# Fitting a minibinder to a charged patch on a zinc protease

How do you grip a surface that mixes flexible, positively charged side chains with exposed oily ones? Charged groups need partners to make up for the water they lose on binding, while hydrophobic groups need a close fit. That is the problem posed by this site on an ATP-dependent zinc protease from Nevskiaceae. All structures and binding effects described here are computed, not measured.

The target, possibly a single domain of the protein: MVLPALGWREWVSLPGLGIRQIKAKVDTGARTSAIHAVRIERPSPKRVRFAVRPLQKSTEEIWCEAELIDERWVSDSGGHRELRPVIHTPLILGPHRWQIEVTLTARDNMLFRMLLGRTALEDRYVVDPAASFLMGKRK

The 73-residue starting binder: GIYNEYGEEVYSDEEYAELLAQLYGFMRQYGVPAEEAEAFLAKYRGRKDVTLDEVEEILNLAEDIMHDYERAQ

The predicted pose of the binder on its target:
Amino acid sequence: MVLPALGWREWVSLPGLGIRQIKAKVDTGARTSAIHAVRIERPSPKRVRFAVRPLQKSTEEIWCEAELIDERWVSDSGGHRELRPVIHTPLILGPHRWQIEVTLTARDNMLFRMLLGRTALEDRYVVDPAASFLMGKRK
Amino acid sequence: GIYNEYGEEVYSDEEYAELLAQLYGFMRQYGVPAEEAEAFLAKYRGRKDVTLDEVEEILNLAEDIMHDYERAQ
Repeated sequence: MVLPALGWREWVSLPGLGIRQIKAKVDTGARTSAIHAVRIERPSPKRVRFAVRPLQKSTEEIWCEAELIDERWVSDSGGHRELRPVIHTPLILGPHRWQIEVTLTARDNMLFRMLLGRTALEDRYVVDPAASFLMGKRK
Repeated sequence: GIYNEYGEEVYSDEEYAELLAQLYGFMRQYGVPAEEAEAFLAKYRGRKDVTLDEVEEILNLAEDIMHDYERAQ
């Protein structure tokens, strides 16, 4: 079995959220993927509404809405625990499209608004820690 | 300021300076030595001719440096 390689960072699309392109860091230390949202709201018990600023070259914030699948406690590298909403959404990475599970975090980060965890990548890719953007440049 | 192709300001001069200062902080958090972080950023401080493509490149280059230090830990 030969799996294609990813770099340690890649451009992806989240078409179900209306995000044409967002830079993601591959994070094999995390089980579940994460999106960094500048704002997170709960309009109802089964819905989450949140804003993402996907591009470093723009101040545009994109408001997204999704079904709340779960809420999950997640510890960050500083030892803080955060209760995060969990959603499912399609991911496009290079020529591939599939459903992923993603947590939403309120912590701002100017570098990476998205992290790809093991559940998004297992059985699909190997990771080349010395390469970047193997699946394509920002569109 | 730094403008997009539609003539809209994405970073004021003050916001650009703050961007570089925040980037220094991130580099230090990832374990980049102060001298190396300063040497990297010194190339970009005070420039009046930075484009948005260059801002993206600055961030990508800093990410590479931080990644190298993160891997070494």

The binder meets the target mainly through its third helix, with further contacts from its first helix and loops.

## 1. G1R and N60D

Binder Gly1 has no steady target contact, while Asn60, in the third helix, hydrogen-bonds to target Arg9 and Lys23. Per the model, binding after these substitutions moves upward, and both are kept.

Asp60 retains a backbone hydrogen bond to target Arg9, forms salt bridges with Arg9 and Lys23, and rests against Phe133. Binder Arg1 finds no partner, so charge pairing is the likelier explanation, although neither change is tested alone.

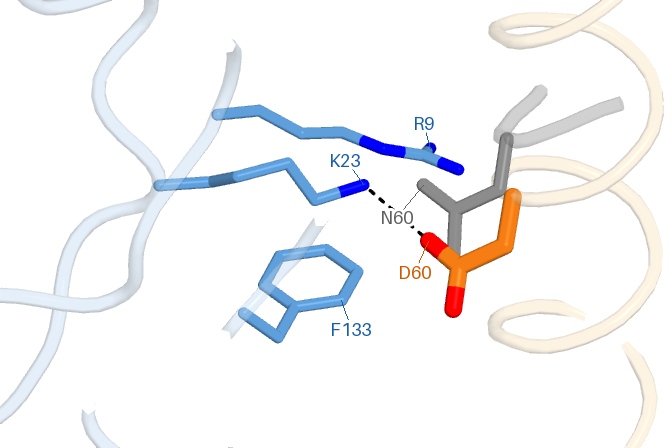
N60D beside target Arg9, Lys23 and Phe133, with the old side chain gray, the new one orange and target residues blue. Here and below, any dashes link polar atoms that lie close in one sampled model; the text goes by what most predictions agree on, which may be fewer bonds.

## 2. E63L

Binder Glu63, a helical turn along, pairs with target Arg9 and Lys23, hydrogen-bonds to Gln56 and nestles against Trp8, Leu111 and Phe112. E63L is predicted to weaken binding greatly and is dropped.

No reliable bound arrangement emerges. Leucine could suit the oily neighbors, but it probably leaves the target's positive charges uncompensated.

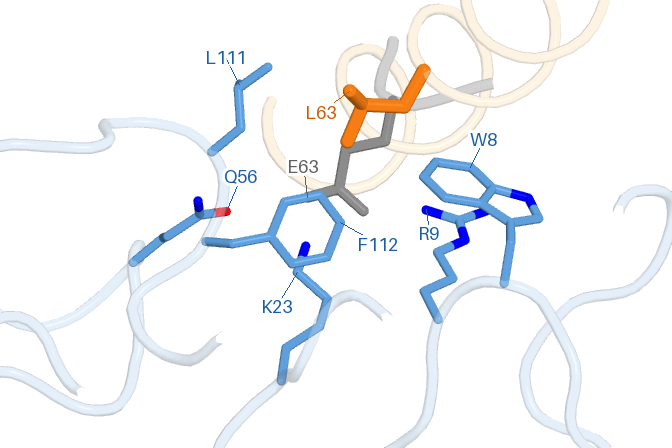
E63L among target Trp8, Arg9, Lys23, Gln56, Leu111 and Phe112.

## 3. E56D and H67M

On the binder's third helix, Glu56 forms salt bridges with target Lys57 and Arg138, while His67 touches target Trp8 and hydrogen-bonds to the Pro129 backbone. In simulations, this variant is predicted to bind far less favorably than the best design so far, and it is discarded.

The model cannot place it confidently. The shorter acid, the loss of histidine's polar ring, or both could be responsible.

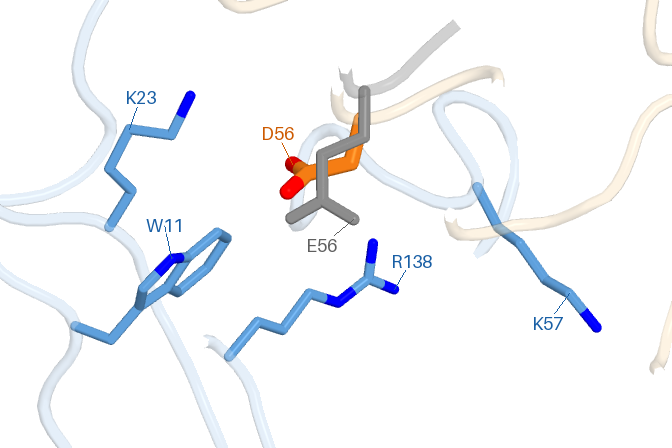
E56D near target Trp11, Lys23, Lys57 and Arg138.

## 4. V55D, D64Q and H67I

In the same helix, Val55 grazes target Lys57, Asp64 pairs with target Arg9, and His67 meets target Trp8 and Pro129. Under these substitutions, the interface is expected to become much weaker, so none is kept.

With no dependable complex to inspect, we cannot separate the effects of an added charge, a neutralized acid and a missing ring.

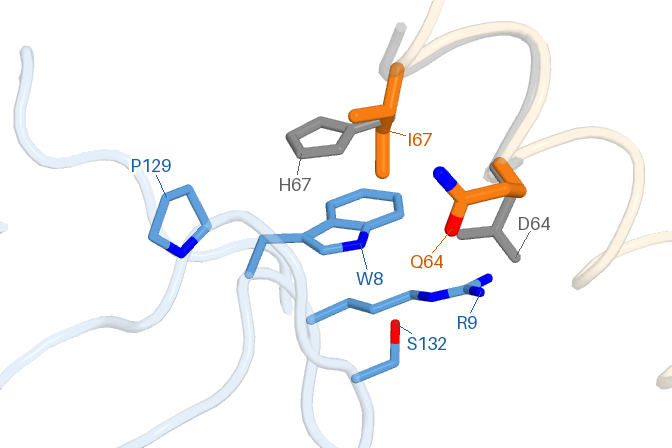
H67I and D64Q laid onto the earlier design's pose, near target Trp8, Arg9, Pro129 and Ser132.

## 5. Q29T

Gln29, in the binder's first helix, only brushes target Asn109. Modelled binding after Q29T moves downward, so glutamine stays.

Thr29 makes no lasting target contact. So faint a lost contact explains little, though threonine's branched side chain may also sit less comfortably in a helix.

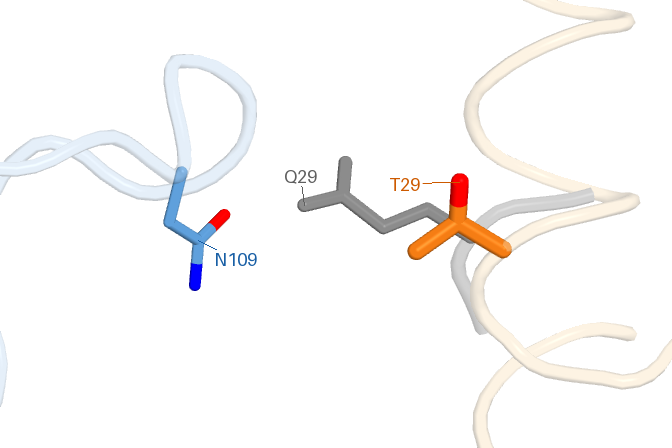
Q29T beside target Asn109.

## 6. L19K, E56D and E57K

Binder Leu19 (first helix) and Glu57 (third) currently lack steady target contacts, while Glu56 bridges target Lys57 and Arg138. The trio strengthens predicted binding and is carried forward.

Binder Lys19 hydrogen-bonds to the target's Gln56 backbone. Asp56 pairs with target Lys57 but no longer with Arg138, and the binder's own Lys57 has no steady partner. The new hydrogen bond may help, but it is not isolated. Aspartate is evidently tolerable here, which casts suspicion on H67M in variant 3.

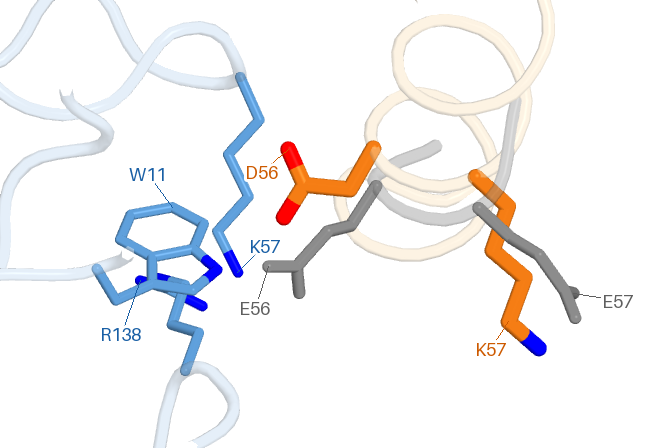
E56D and E57K with target Trp11, Lys57 and Arg138.

## 7. K19M and K57E

Binder Lys19 holds the backbone of target Gln56, whereas binder Lys57 makes no regular contact. The variant is predicted to bind less favorably than the best design so far, and both lysines remain.

Met19 touches target Gln56 without the hydrogen bond. Target Lys57 also trades its salt bridges with binder Asp53 and Asp56 for others with binder Glu9 and Glu15. The lost bond or the rearranged charges could explain the decline.

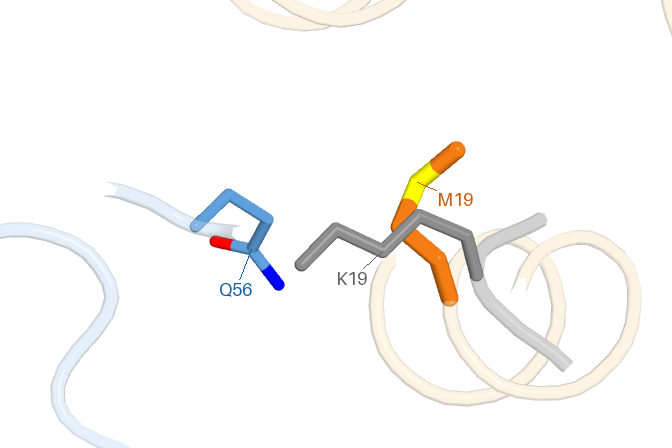
K19M beside target Gln56.

## 8. E5K and D56E

Binder Glu5 sits in a loop without a target partner, and Asp56 pairs with target Lys57. With these substitutions, the interface is predicted to become stronger, and both are adopted.

The restored Glu56 lies against target Trp11, Lys57 and Arg138, forming a salt bridge with the arginine. Its extra reach plausibly helps. Binder Lys5 makes no steady contact, but its charge could contribute too.

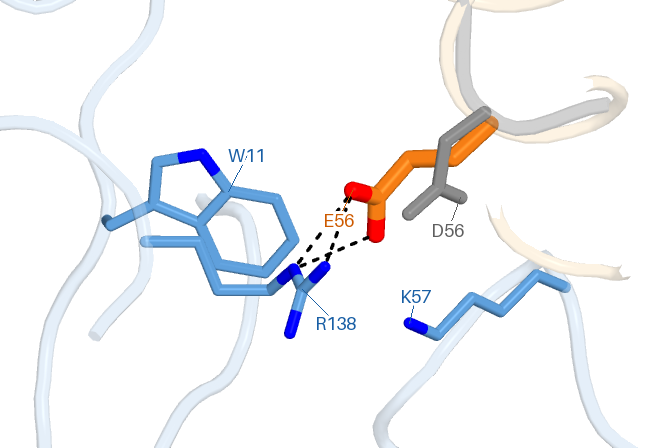
D56E with target Trp11, Lys57 and Arg138.

## 9. F26V and H67R

Phe26, in the binder's first helix, covers target Asn109, Met110 and Leu111, while binder His67 engages target Trp8 and Pro129. Per the model, binding falls steeply, and the pair is rejected.

No trustworthy pose results. Valine may be too small to cover the hydrophobic loop, and arginine may fit poorly in histidine's place.

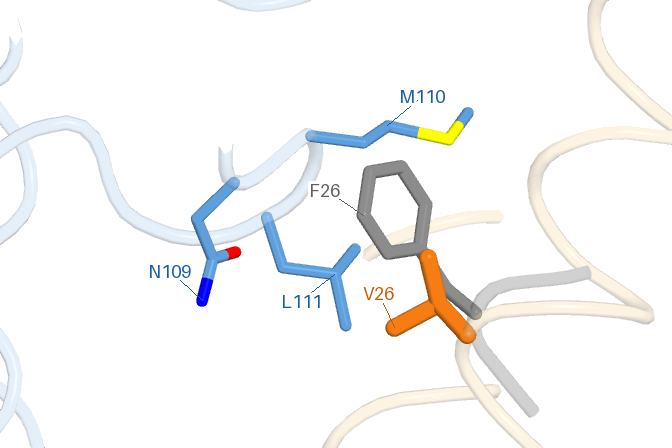
F26V against target Asn109, Met110 and Leu111.

## 10. V55Y

Binder Val55 now has no persistent contact with the target. V55Y strengthens computed binding and joins the best design so far.

Tyr55 lies against target Lys57. Lysine has a long hydrocarbon stem beneath its charge, and an aromatic ring probably covers it where valine falls short.

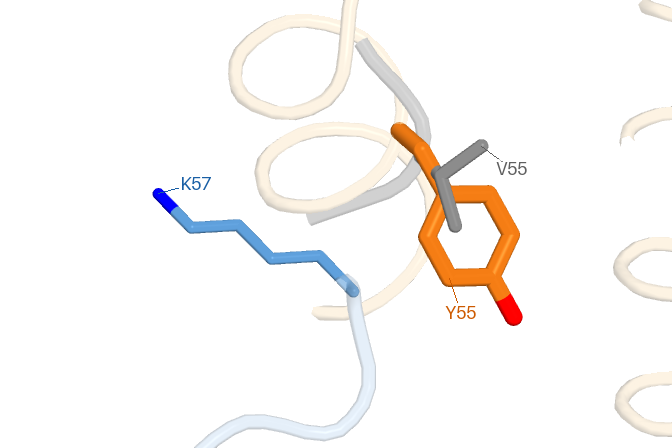
V55Y beside target Lys57.

## 11. H67I

Binder His67 leans on target Trp8 and hydrogen-bonds to the Pro129 backbone. From simulations, the H67I variant is expected to bind far less favorably than the best design so far, so histidine is retained.

Ile67 still touches target Trp8, but its side chain cannot hydrogen-bond. Oily contact alone seems insufficient. Histidine's flat, polar ring may also be part of what variants 3, 4 and 9 lack.

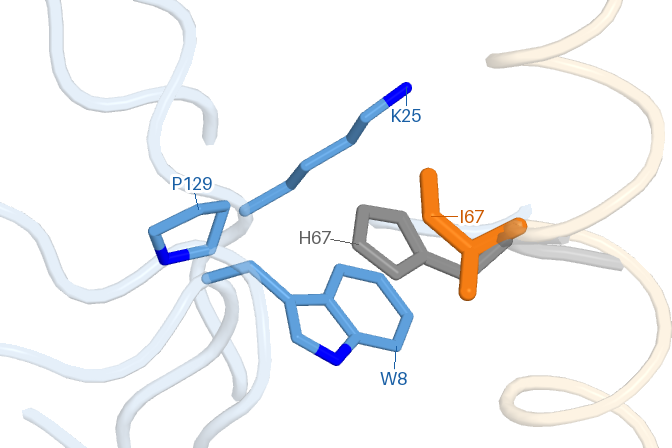
H67I near target Trp8, Lys25 and Pro129.

## 12. F26R, L52V and E70L

Binder Phe26 covers target Asn109 through Leu111, third-helix Leu52 touches target Lys57 and Ser58, and loop residue Glu70 pairs with target Lys25. Under these changes, the modelled interface becomes far weaker, and all are dropped.

The binder's placement is uncertain. Possible costs include a charge facing an oily patch, a smaller hydrophobic side chain and a lost salt bridge.

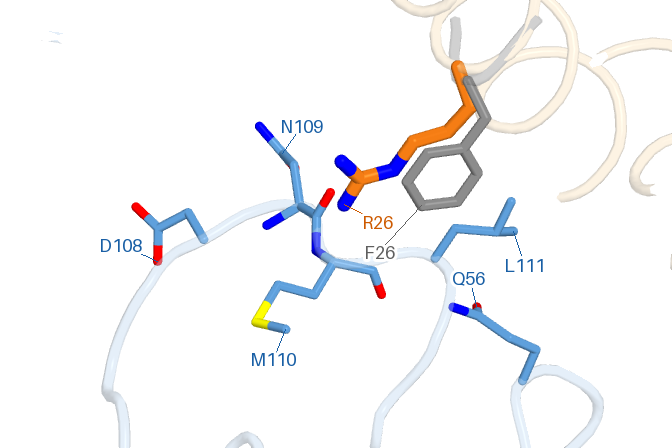
F26R laid onto the earlier design's pose, near target Asn109, Met110 and Leu111.

## 13. L52V, E56K and E70Y

Binder Leu52 meets target Lys57 and Ser58, Glu56 pairs with target Lys57 and Arg138, and Glu70 with target Lys25. Predicted binding moves sharply downward, and the variant is set aside.

There is no convincing complex. Repulsion between binder Lys56 and the target's positive charges is plausible, but the other substitutions may share the blame.

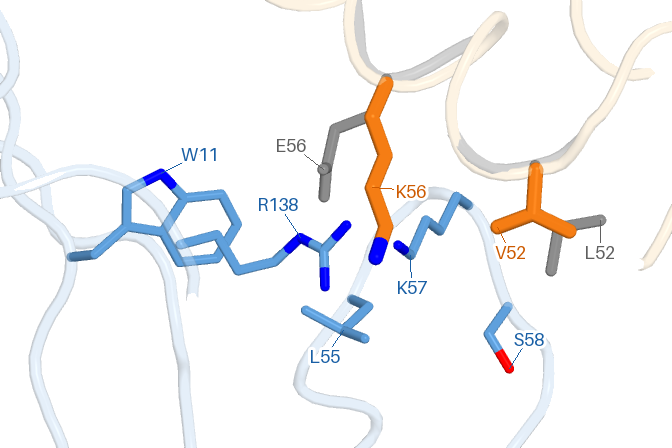
E56K and L52V overlaid on the earlier design's pose, near target Trp11, Lys57, Ser58 and Arg138.

## 14. D64F

Binder Asp64 forms a salt bridge with target Arg9. D64F leaves predicted binding about unchanged and is not adopted.

Phe64 just skims target Trp8, while binder Glu56 loses contact with target Trp11 and binder Glu63 with target Leu111. The salt bridge seems dispensable, perhaps because binder Asp60 and Glu63 already serve the same arginine.

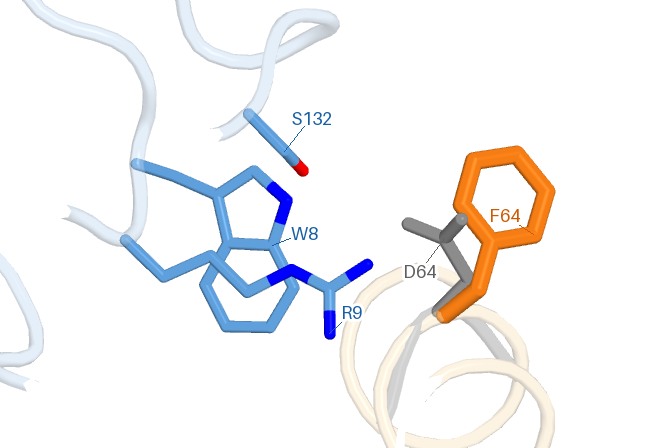
D64F near target Trp8, Arg9 and Ser132.

## 15. Y30Q and R45A

Tyr30, in the binder's first helix, rests on target Leu111, and binder loop residue Arg45 has no steady target contact. The variant is computed to bind much less favorably than the best design so far and is discarded.

Neither new residue engages the target. The binder also loses its Lys19 hydrogen bond and some packing against target Trp8 and Trp11. Removing the aromatic ring may loosen the interface, though Arg45 could matter to the binder's fold.

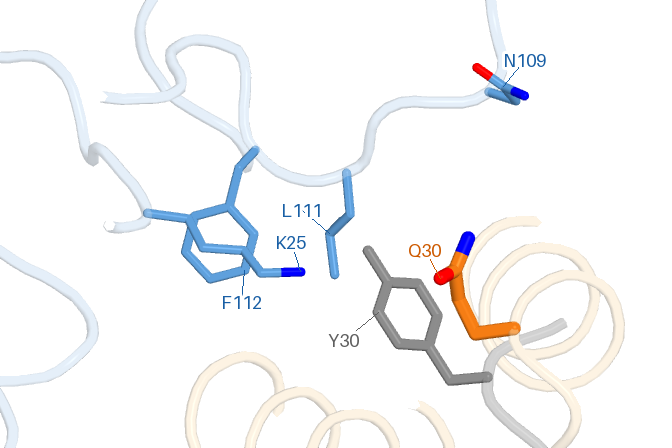
Y30Q near target Lys25, Asn109, Leu111 and Phe112.

## 16. E56P and E63D

Binder Glu56 pairs with target Lys57 and Arg138, and Glu63 with target Arg9 and Lys23. With these substitutions, the interface is expected to become much weaker, so both glutamates stay.

The model settles on no reliable pose. Proline removes a charge and may distort the helix, while aspartate may be too short at position 63.

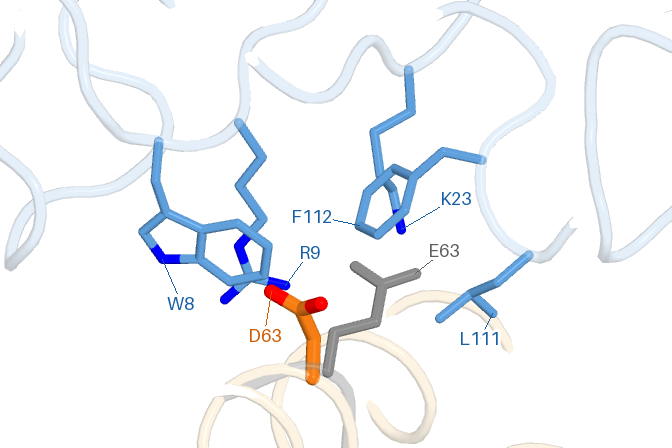
E63D laid onto the earlier design's pose, among target Trp8, Arg9, Lys23, Leu111 and Phe112.

## 17. Q29Y and E56H

Binder Gln29 lightly touches target Asn109, and Glu56 sits against target Trp11, Lys57 and Arg138. Per the model, binding drops a long way, and neither change is kept.

The bound geometry is unresolved. Histidine, being mostly neutral, probably cannot replace an acid here, and the tyrosine's effect is unknown.

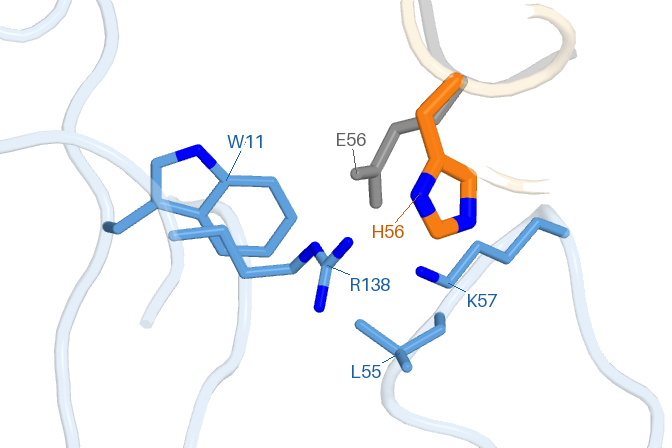
E56H overlaid on the earlier design's pose, near target Trp11, Leu55, Lys57 and Arg138.

## 18. Y11W and M66E

Binder loop residue Tyr11 hydrogen-bonds to the target's Lys57 backbone, and third-helix Met66 touches target Leu111. The pair greatly weakens predicted binding and is rejected.

Trp11 of the binder contacts target Lys57 without that bond, Glu66 hardly reaches target Leu111, and binder Lys19 loses its hydrogen bond. Both the missing backbone bonds and a charge beside leucine could be costly.

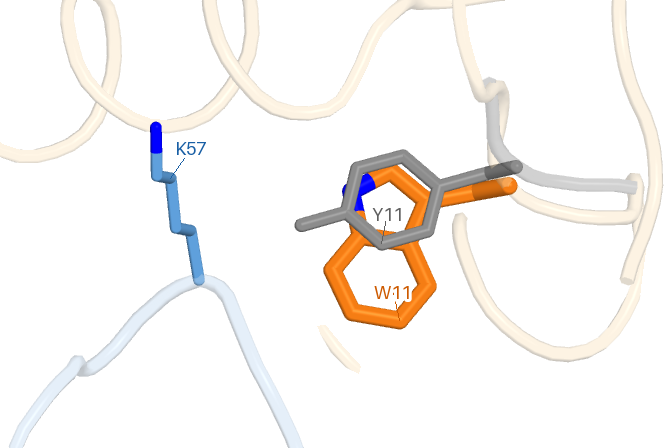
Y11W beside target Lys57.

## 19. Y11W, L52T and D60W

Binder Tyr11 and Leu52 hold the target loop around Lys57, while binder Asp60 pairs with target Arg9 and Lys23. In simulations, this variant is predicted to bind far less favorably than the best design so far, and it is dropped.

No credible pose is found. A bulky tryptophan at position 60 would remove salt bridges and might crowd the site, but its effect cannot be separated from the others.

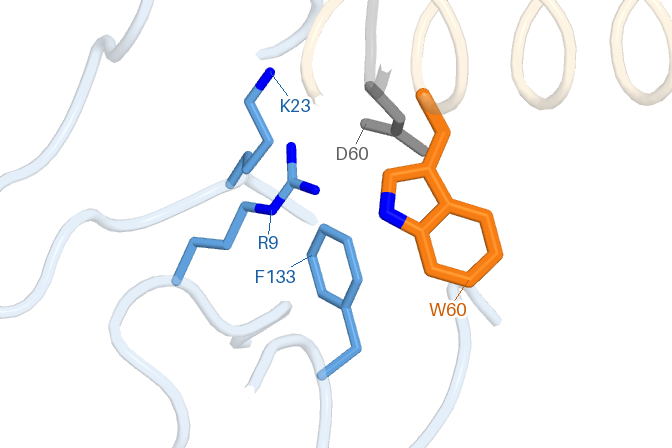
D60W near target Arg9, Lys23 and Phe133.

## What this target wants from a binder

The best design overall is variant 10, which is predicted to bind far better than the start, with a confidently modelled interface. It carries G1R, E5K, L19K, V55Y, E57K and N60D.

Its sequence: RIYNKYGEEVYSDEEYAEKLAQLYGFMRQYGVPAEEAEAFLAKYRGRKDVTLDEYEKILDLAEDIMHDYERAQ

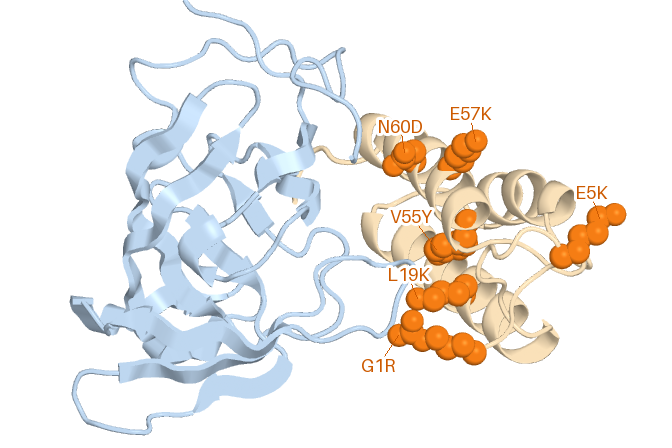
The final complex, with the target pale blue, the binder pale orange and side chains that differ from the start as orange spheres.

The predictions favor a helix that presents acids to the target's positive charges. Binder Asp60 and Glu63 meet target Arg9 and Lys23, while binder Asp53 and Glu56 meet target Lys57 and Arg138. Glu63 has the most direct support. Position 56 can accommodate aspartate, though glutamate reaches further, and the acid at 64 appears optional.

They also favor hydrophobic cover around those charges: binder Tyr55 and Leu52 along target Lys57, and binder Phe26, Tyr30 and Met66 around target Leu111. Of these, only Tyr55 is tested alone. Where the target exposes backbone, the favored binder residues are hydrogen-bond donors, most clearly His67 and more tentatively Tyr11 and Lys19.

The predictions argue against leucine at binder position 63, isoleucine at 67 and threonine at 29. With less certainty, since the changes come in combinations, they also discourage removing the acids at 56 and 60, or putting small or polar side chains against the target's hydrophobic loop.